Mutating a minibinder against a fatty-acid binding protein

The target is a cytosolic fatty-acid binding protein domain-containing protein from Neoheterodontei, with this sequence: MSLEGFDESLAGKWLLVKNEGFDEYLAAMGVGYIKRKLALSFNTTMEMIKINDNQVRIITKSAKNMDTTITIDNEVDEVDPFDNKIRVKVTWDSTLKKMRTESFPAEGSNAKHSVVERYILPDGQLLMEVTLPNDNLVCKRYFQRQDS

The starting design is a helical minibinder of 76 residues: HILTLKEIRARAEKLFADFEREVPKVSAADLPAFSEYFRQRAIGILDDLAKHDPDDPTAQQILQILIDLVKKIQAQ

Predicted complex (target, then binder):
């Protein structure tokens, strides 16, 4: 599937303005108390760029910076922000304008099964909803579009 | 070698004081690199702090120094 409608919805620069359950998410991922408290103090920005019909570059700046180019509909090996090996697949729903990232632990990895969905809310904010299915845990992160 | 909380506190206090002394002297063009240097130094101190008991009152004080520093860096 192609990235139809991505530029009109998710593309651009985004500033994190609200978290729900993020401390609990970090704890579930094995991050200790001291690191969690400092991590929560960092501003977070996310920039998403359509490179071509099948590729998105995602640049996250926070306590740990990430810059990743993703090919949709392609299952690949990656390393998550916690240095665990994962297999990941990103899909784009052009009807719902929703990007879905599903990750499974790579063989022998301590990573968790996770699902991240990104889509625009009625008020124009971007919701990044992180689910850990095996931990019965949902984390919601809300971003406001930044003016260039 | 694991640093003591006293040593970690001294490093955090020095980093904070260095930031406050130097940031007024930094041009707009140099500010991003200046801020990144202090950000990385704060993260390094955090890694040492994380090896200690999080309930220790001194560890909590050091954590607050680092939090305040990060907020000041980001307010630039």
């Amino acid at each position: 599937m192609s990235l139809e409608g991505f530029d009109e919805s998710l593309a651009g620069k985004w500033l994190l303005v609200k978290n729900e359950g993020f401390d609990e998410y970090l704890a579930a991922m094995g991050v200790g108390y001291i690191k969690r408290k400092l991590a929560l103090s960092f501003n977070t920005t996310m920039e998403m760029i359509k490179i071509n019909d099948n590729q998105v570059r995602i640049i996250t700046k926070s306590a740990k910076n990430m810059d990743t180019t993703i090919t949709i509909d392609n299952e690949v090996d990656e390393v998550d922000p916690f240095d665990n090996k994962i297999r990941v697949k990103v899909t784009w729903d052009s009807t719902l304008k929703k990007m879905r990232t599903e990750s499974f632990p790579a063989e022998g990895s301590n990573a968790k099964h996770s699902v991240v969905e990104r889509y625009i809310l009625p008020d124009g904010q971007l919701l990044m909803e992180v689910t850990l299915p095996n931990d019965n845990l949902v984390c919601k992160r809300y971003f406001q579009r930044q003016d260039s | 070698h694991i640093l003591t909380l006293k040593e970690i506190r001294a490093r955090a206090e020095k980093l904070f004081a260095d930031f406050e002394r130097e940031v007024p002297k930094v041009s707009a063009a140099d500010l991003p690199a200046f801020s990144e240097y202090f950000r990385q130094r704060a993260i390094g101190i955090l890694d040492d702090l994380a090896k200690h008991d999080p309930d220790d009152p001194t560890a909590q004080q050091i954590l607050q120094i680092l939090i305040d520093l990060v907020k000041k860096i980001q307010a630039q």

The site on the target comprises Tyr33, Ile34, Lys35, Lys37, Leu38 and Ser41, which lie in helices, and neighboring loop residues, including Phe42 and Asn43. The binder meets it mainly with its second and third helices. Nothing here was measured: all structures and effects on binding are computed. Every mutation is in the binder, and each variant is compared with the baseline, the best design so far.

The first variant is Arg39Ile + Gln60Leu + Leu66Gln. Arg39, on the second helix, lies against the target's Phe42 and hydrogen-bonds to the backbone of target Ser62. On the third helix, Gln60 and Leu66 graze the target's Tyr33 and Leu38, respectively. Our model suggests that the combination severely hinders recognition, and it is dropped. No reliable complex emerges. A polar glutamine beside target Leu38 may be costly, but the mutations cannot be judged separately.

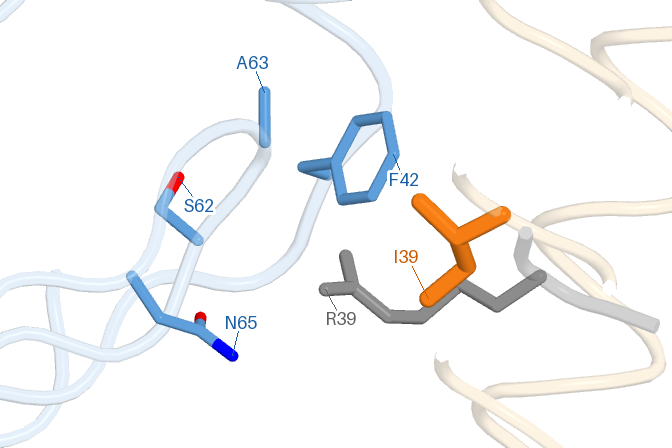
Arg39Ile near target Phe42 and Ser62, with the old side chain in gray, the new one in orange and target residues in blue. Throughout, dashed lines are the polar contacts of just the one model drawn; a bond that most other predictions lack is treated as absent in the text.

Arg39Leu alone replaces the same arginine, which touches target Phe42 and Ser62. The binder may well bind more avidly, by this prediction, and the variant becomes the baseline. Leu39 gives up the hydrogen bond but stays against Phe42, while binder Ile43 and Ile67 gain contact with the target's Ala63 and Lys37, respectively. An exposed aromatic ring probably suits a hydrophobic neighbor better than a long, charged one.

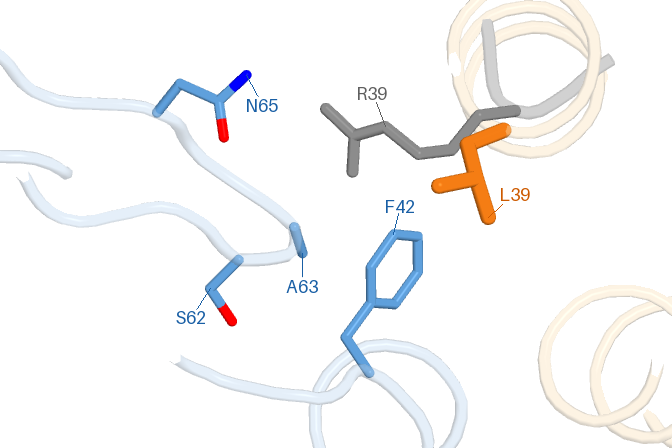
Arg39Leu beside target Phe42, Ser62 and Ala63.

Next comes Leu46Arg + Ala50Trp + Gln74Ser. On the second helix, Leu46 touches the target's Ile34, Lys35 and Leu38, and Ala50 touches that same lysine. Gln74, near the end of the third helix, hydrogen-bonds to the backbone of target Ser41 and Asn43. The change is predicted to hurt binding badly and is discarded. The binder cannot be placed with confidence. Arginine would bring positive charge near target Lys35, tryptophan could crowd the site, and serine may be too short to reach the backbone.

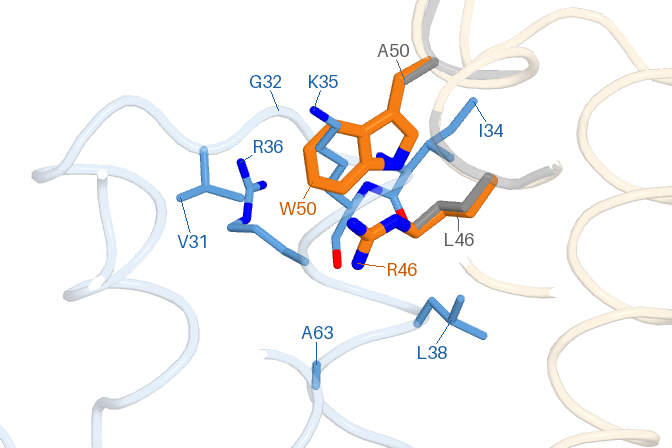
Leu46Arg + Ala50Trp laid onto the earlier design's pose, near target Ile34, Lys35 and Leu38.

In Leu39Ile + Ala50Val + Val70Ile, the residues replaced touch target Phe42 (Leu39), Lys35 (Ala50), and Ser41 and Phe42 (Val70, on the third helix). Our model suggests that this enhances recognition, so all three carry forward. Ile39 and Ile70 keep the same partners, Val50 also reaches target Ile34, and binder Ile67 gains target Ser41. Binder Asp47 loses its salt bridge to target Lys35, and binder Ile43 leaves target Ala63. Slightly fuller hydrophobic packing may outweigh those losses, though no single mutation can take the credit.

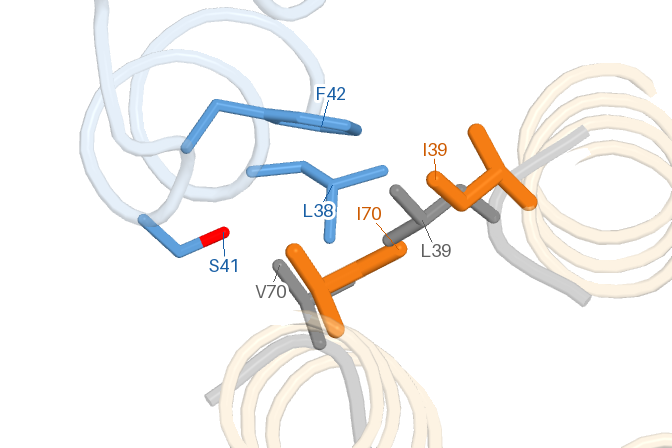
Val70Ile and Leu39Ile near target Leu38, Ser41 and Phe42.

Ile39Leu + Leu46Ala restores leucine beside target Phe42 and shortens the side chain touching target Ile34, Lys35 and Leu38. The computed result is that the binder may well bind more avidly, and this is the new baseline. Ala46 touches only target Leu38, which binder Ile67 no longer reaches. However, the Asp47 salt bridge returns, and binder Leu63 and Leu66 settle against target Tyr33 and Leu38, respectively. Less bulk at 46 may let the helices seat better, although position 39 changes too.

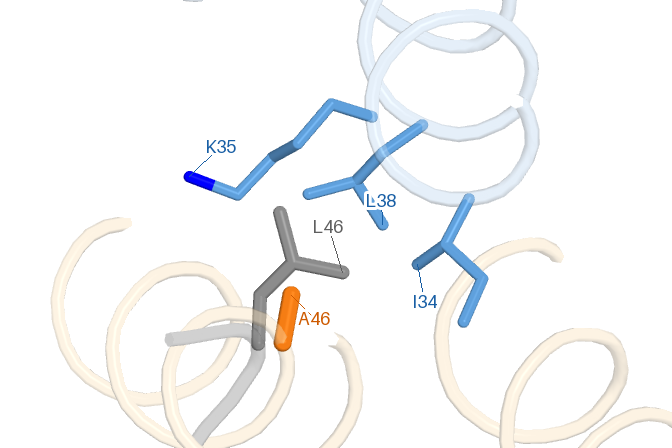
Leu46Ala facing target Ile34, Lys35 and Leu38.

Leu39Val + Ile67Tyr + Gln74Asp alters the leucine on target Phe42, the third-helix isoleucine on target Lys37 and Ser41, and the glutamine bonded to the target backbone. The change is expected to hurt binding greatly, and the baseline stands. No dependable binding mode is found. Tyrosine may be too bulky here, and aspartate, unlike glutamine, cannot donate a side-chain hydrogen bond to a backbone carbonyl.

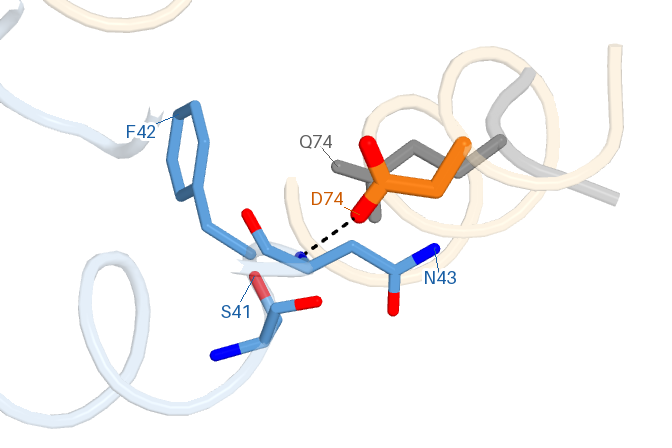
Gln74Asp near target Ser41, Phe42 and Asn43.

Leu39Ile + Gln60Glu changes the neighbor of target Phe42 and the glutamine that skims target Tyr33. Our model suggests that recognition is essentially unaffected, so neither is kept. Ile39 stays on Phe42, and Glu60 rests against Tyr33 and hydrogen-bonds to it, but binder Ala46 and Leu66 lose target Leu38. The polar gain may simply offset the lost packing.

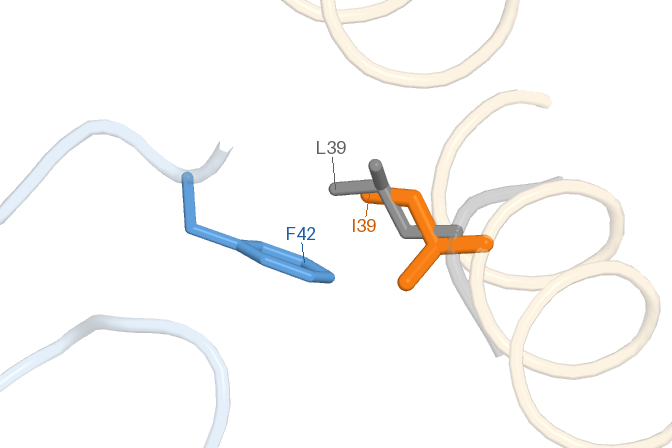
Leu39Ile beside target Phe42.

Ala42Thr modifies a second-helix residue with no lasting target contact. The binder may well bind just as before, according to the model, and alanine stays. Thr42 also makes no stable contact, which probably explains the result, although binder Ala46 loses target Leu38 and binder Ile67 loses target Lys37.

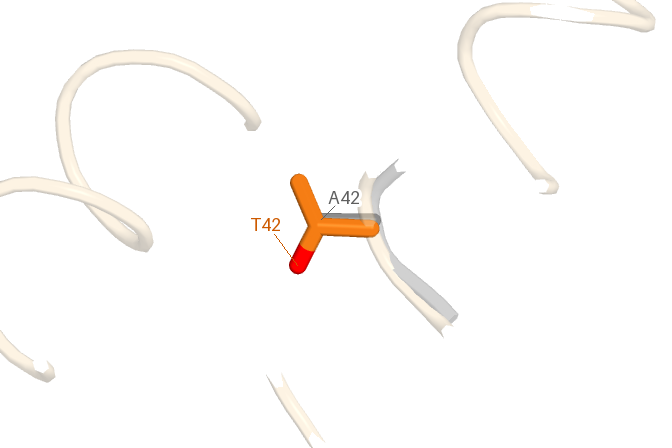
Ala42Thr, with no target residue close enough to be drawn.

Gln60Met + Leu63Arg + Ile67Tyr runs along the third helix. Gln60 brushes target Tyr33, Leu63 lies against target Tyr33, Ile34 and Lys37, and Ile67 meets target Lys37 and Ser41. The change is predicted to hurt binding severely and is set aside. The model finds no convincing complex. Arginine would put a charge into hydrophobic packing and next to the target's lysine. Tyr67 appears in another large loss, but it is never tested alone.

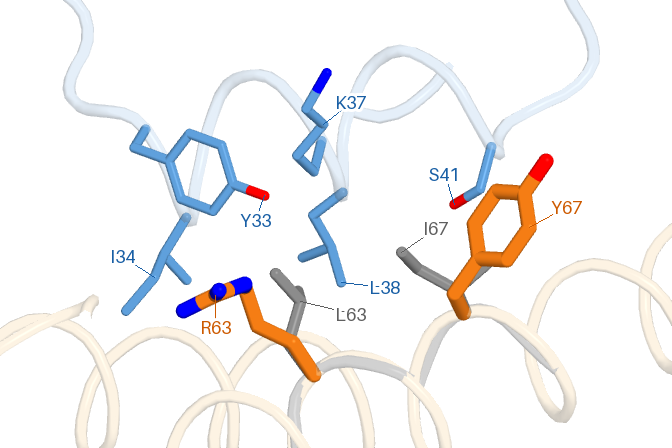
Leu63Arg + Ile67Tyr laid onto the earlier design's pose, near target Tyr33, Ile34, Lys37 and Ser41.

Lys71Arg swaps a third-helix residue that leans on target Ser41. Our model suggests no real effect on recognition, and lysine remains. Arg71 only grazes the serine. The charge is preserved, and this contact probably contributes little.

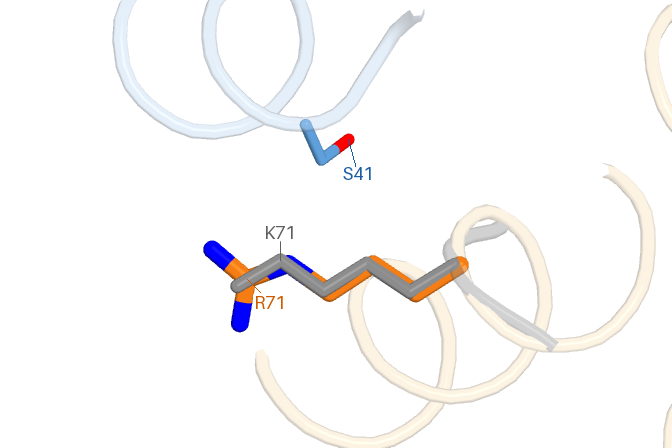
Lys71Arg next to target Ser41.

Ala46Gly + Val50Ile trims the residue on target Leu38 and enlarges the one on target Ile34 and Lys35. The binder may well bind much as before in this prediction, leaving the baseline unchanged. Gly46 hardly reaches Leu38, and Ile50 keeps both partners. Binder Leu63 gains contact with target Leu38 as binder Ile70 loses it, so packing seems redistributed rather than improved.

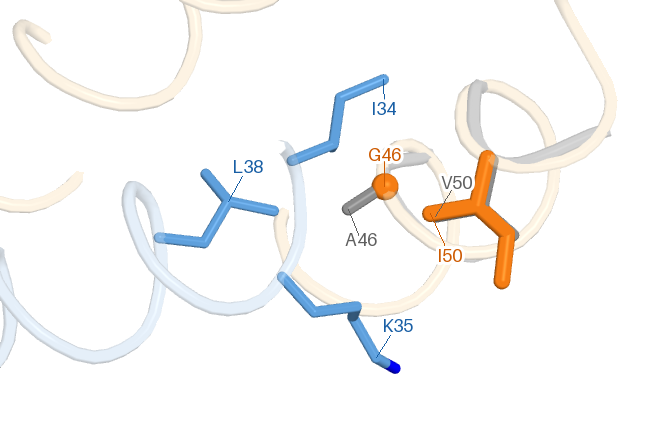
Val50Ile and Ala46Gly near target Ile34, Lys35 and Leu38.

Gln60Ile puts a hydrophobic side chain where glutamine lightly touches target Tyr33. The change is computed to be neutral for binding and is not adopted. Ile60 makes no persistent contact, suggesting that this position is peripheral.

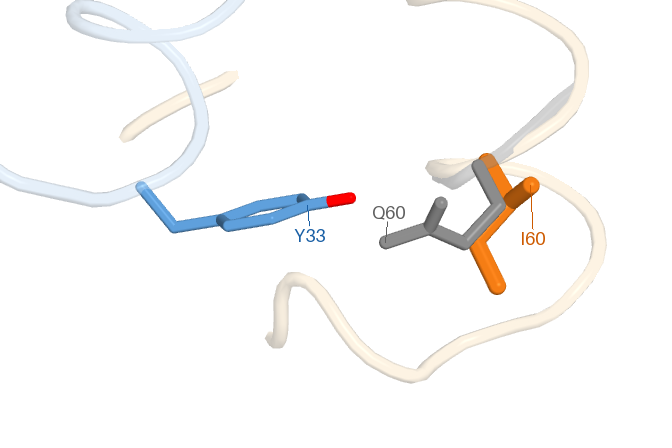
Gln60Ile near target Tyr33.

Ile70Trp + Gln74Lys replaces the isoleucine set against target Leu38, Ser41 and Phe42, and the glutamine bonded to the backbone of target Ser41 and Asn43. Our model suggests that the pair greatly hinders recognition, and it is dropped. No trustworthy arrangement results. Tryptophan may overfill the space, and lysine may be a poor substitute for the amide's hydrogen bonding.

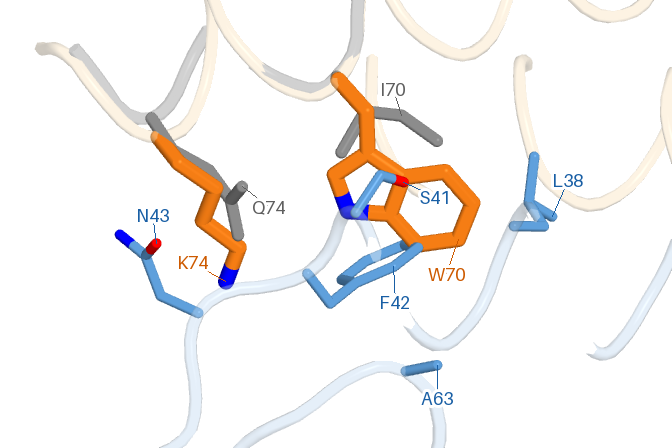
Gln74Lys + Ile70Trp laid onto the earlier design's pose, near target Leu38, Ser41, Phe42 and Asn43.

Thr58Glu adds negative charge at a third-helix position with no regular target contact. The binder may well bind just as before, the model indicates, so threonine stays. Glu58 finds no stable partner either, and is presumably too distant to matter.

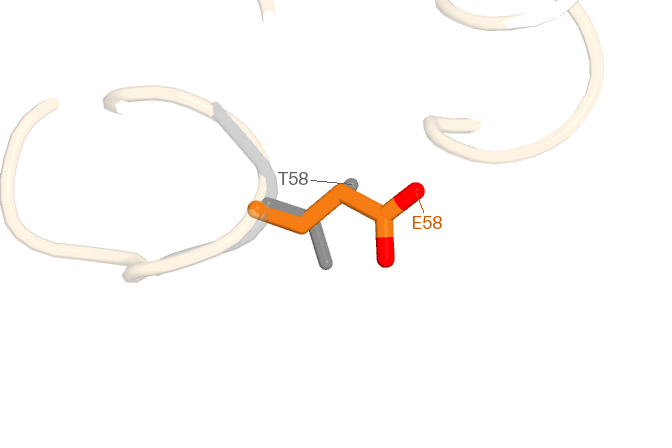
Thr58Glu, with no target residue near enough to show.

Val50Ala + Leu66Val shrinks the residue on target Ile34 and Lys35 and the one on target Leu38. The change is predicted to be neutral and is not carried forward. Ala50 still touches both partners, Val66 only skims Leu38, and Pro54, in a binder loop, gains target Tyr33. Both positions appear to tolerate a smaller nonpolar residue, which cautions against crediting Val50 for the earlier gain.

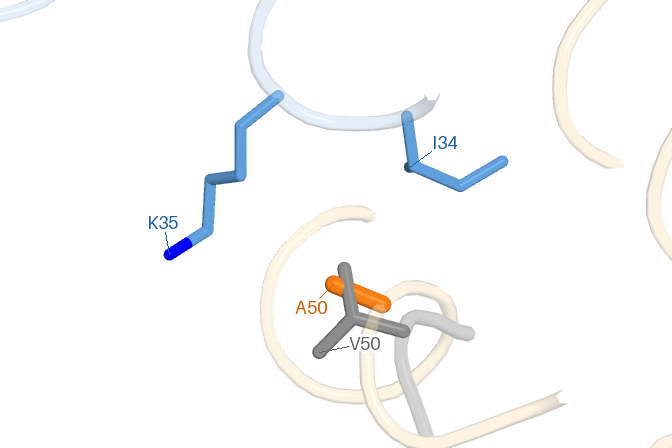
Val50Ala beside target Ile34 and Lys35.

Leu63Met + Ile70Leu exchanges the hydrophobic residue on target Tyr33, Ile34 and Lys37 and the one on target Leu38, Ser41 and Phe42. Our model suggests that this strongly hinders recognition, so the baseline holds. With no reliable complex, contacts cannot explain the loss. Both swaps preserve hydrophobicity and approximate size, so shape may matter at one or both positions.

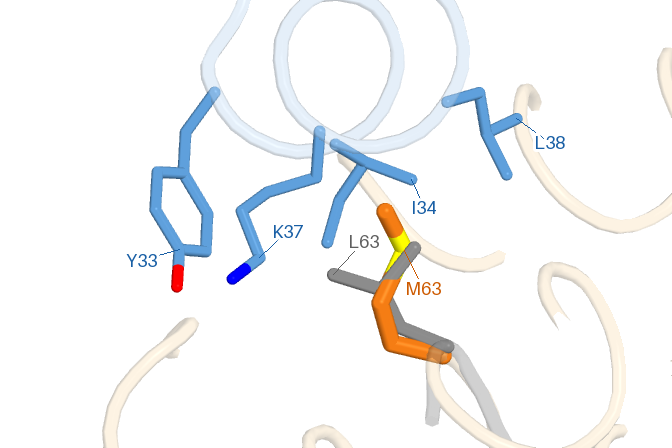
Leu63Met near target Tyr33, Ile34, Lys37 and Leu38.

Asp47Asn + Gln74Asn neutralizes the salt-bridge partner of target Lys35 and shortens the amide bonded to target Ser41 and Asn43. The binder may well bind about as before, by this calculation, and neither mutation is kept. Asn47 hydrogen-bonds to the lysine. Asn74 retains the backbone bond to target Ser41 and rests against target Asn43, while binder Ala46 loses target Leu38. Hydrogen-bonding amides seem sufficient at both positions.

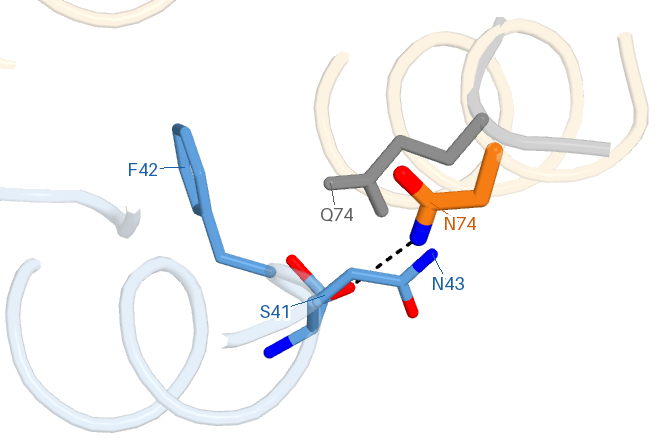
Gln74Asn near target Ser41, Phe42 and Asn43.

The best design overall carries Arg39Leu + Leu46Ala + Ala50Val + Val70Ile. It is predicted to bind far better than the start, with a confidently modelled interface, and has this sequence: HILTLKEIRARAEKLFADFEREVPKVSAADLPAFSEYFLQRAIGIADDLVKHDPDDPTAQQILQILIDLIKKIQAQ

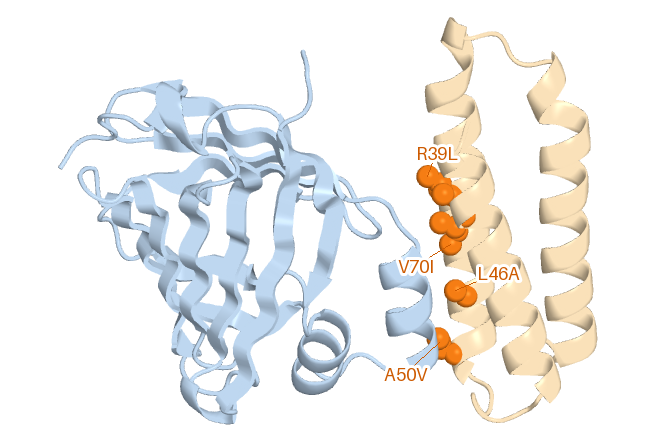
The final complex, with the target in pale blue, the binder in pale orange and side chains that differ from the start as orange spheres.

For this target, the predictions favor closely fitted aliphatic side chains. Around target Phe42, that means leucine or isoleucine at binder position 39, supported by Ile43 and Ile70. The target's Ile34, Lys35 and Leu38 suit a small residue at binder position 46 and a modest nonpolar one at 50, with binder Leu49 and Pro54 also covering Ile34. On the third helix, Leu63, Leu66, Ile67 and Ile70 span the target from Tyr33 to Phe42, and Leu63 and Ile70 are safest left as they are.

Among polar contacts, the predictions favor aspartate or asparagine at binder position 47 for target Lys35, and an amide at 74 for the backbone near target Ser41. The single mutations at binder positions 42, 58, 60 and 71 offer no computed gain. The predictions argue against arginine at 39, 46 or 63, large aromatics at 50, 67 or 70, glutamine at 66, and loss of the amide at 74. Apart from arginine at 39, these warnings come from combined mutations, so they mark risks rather than individual causes.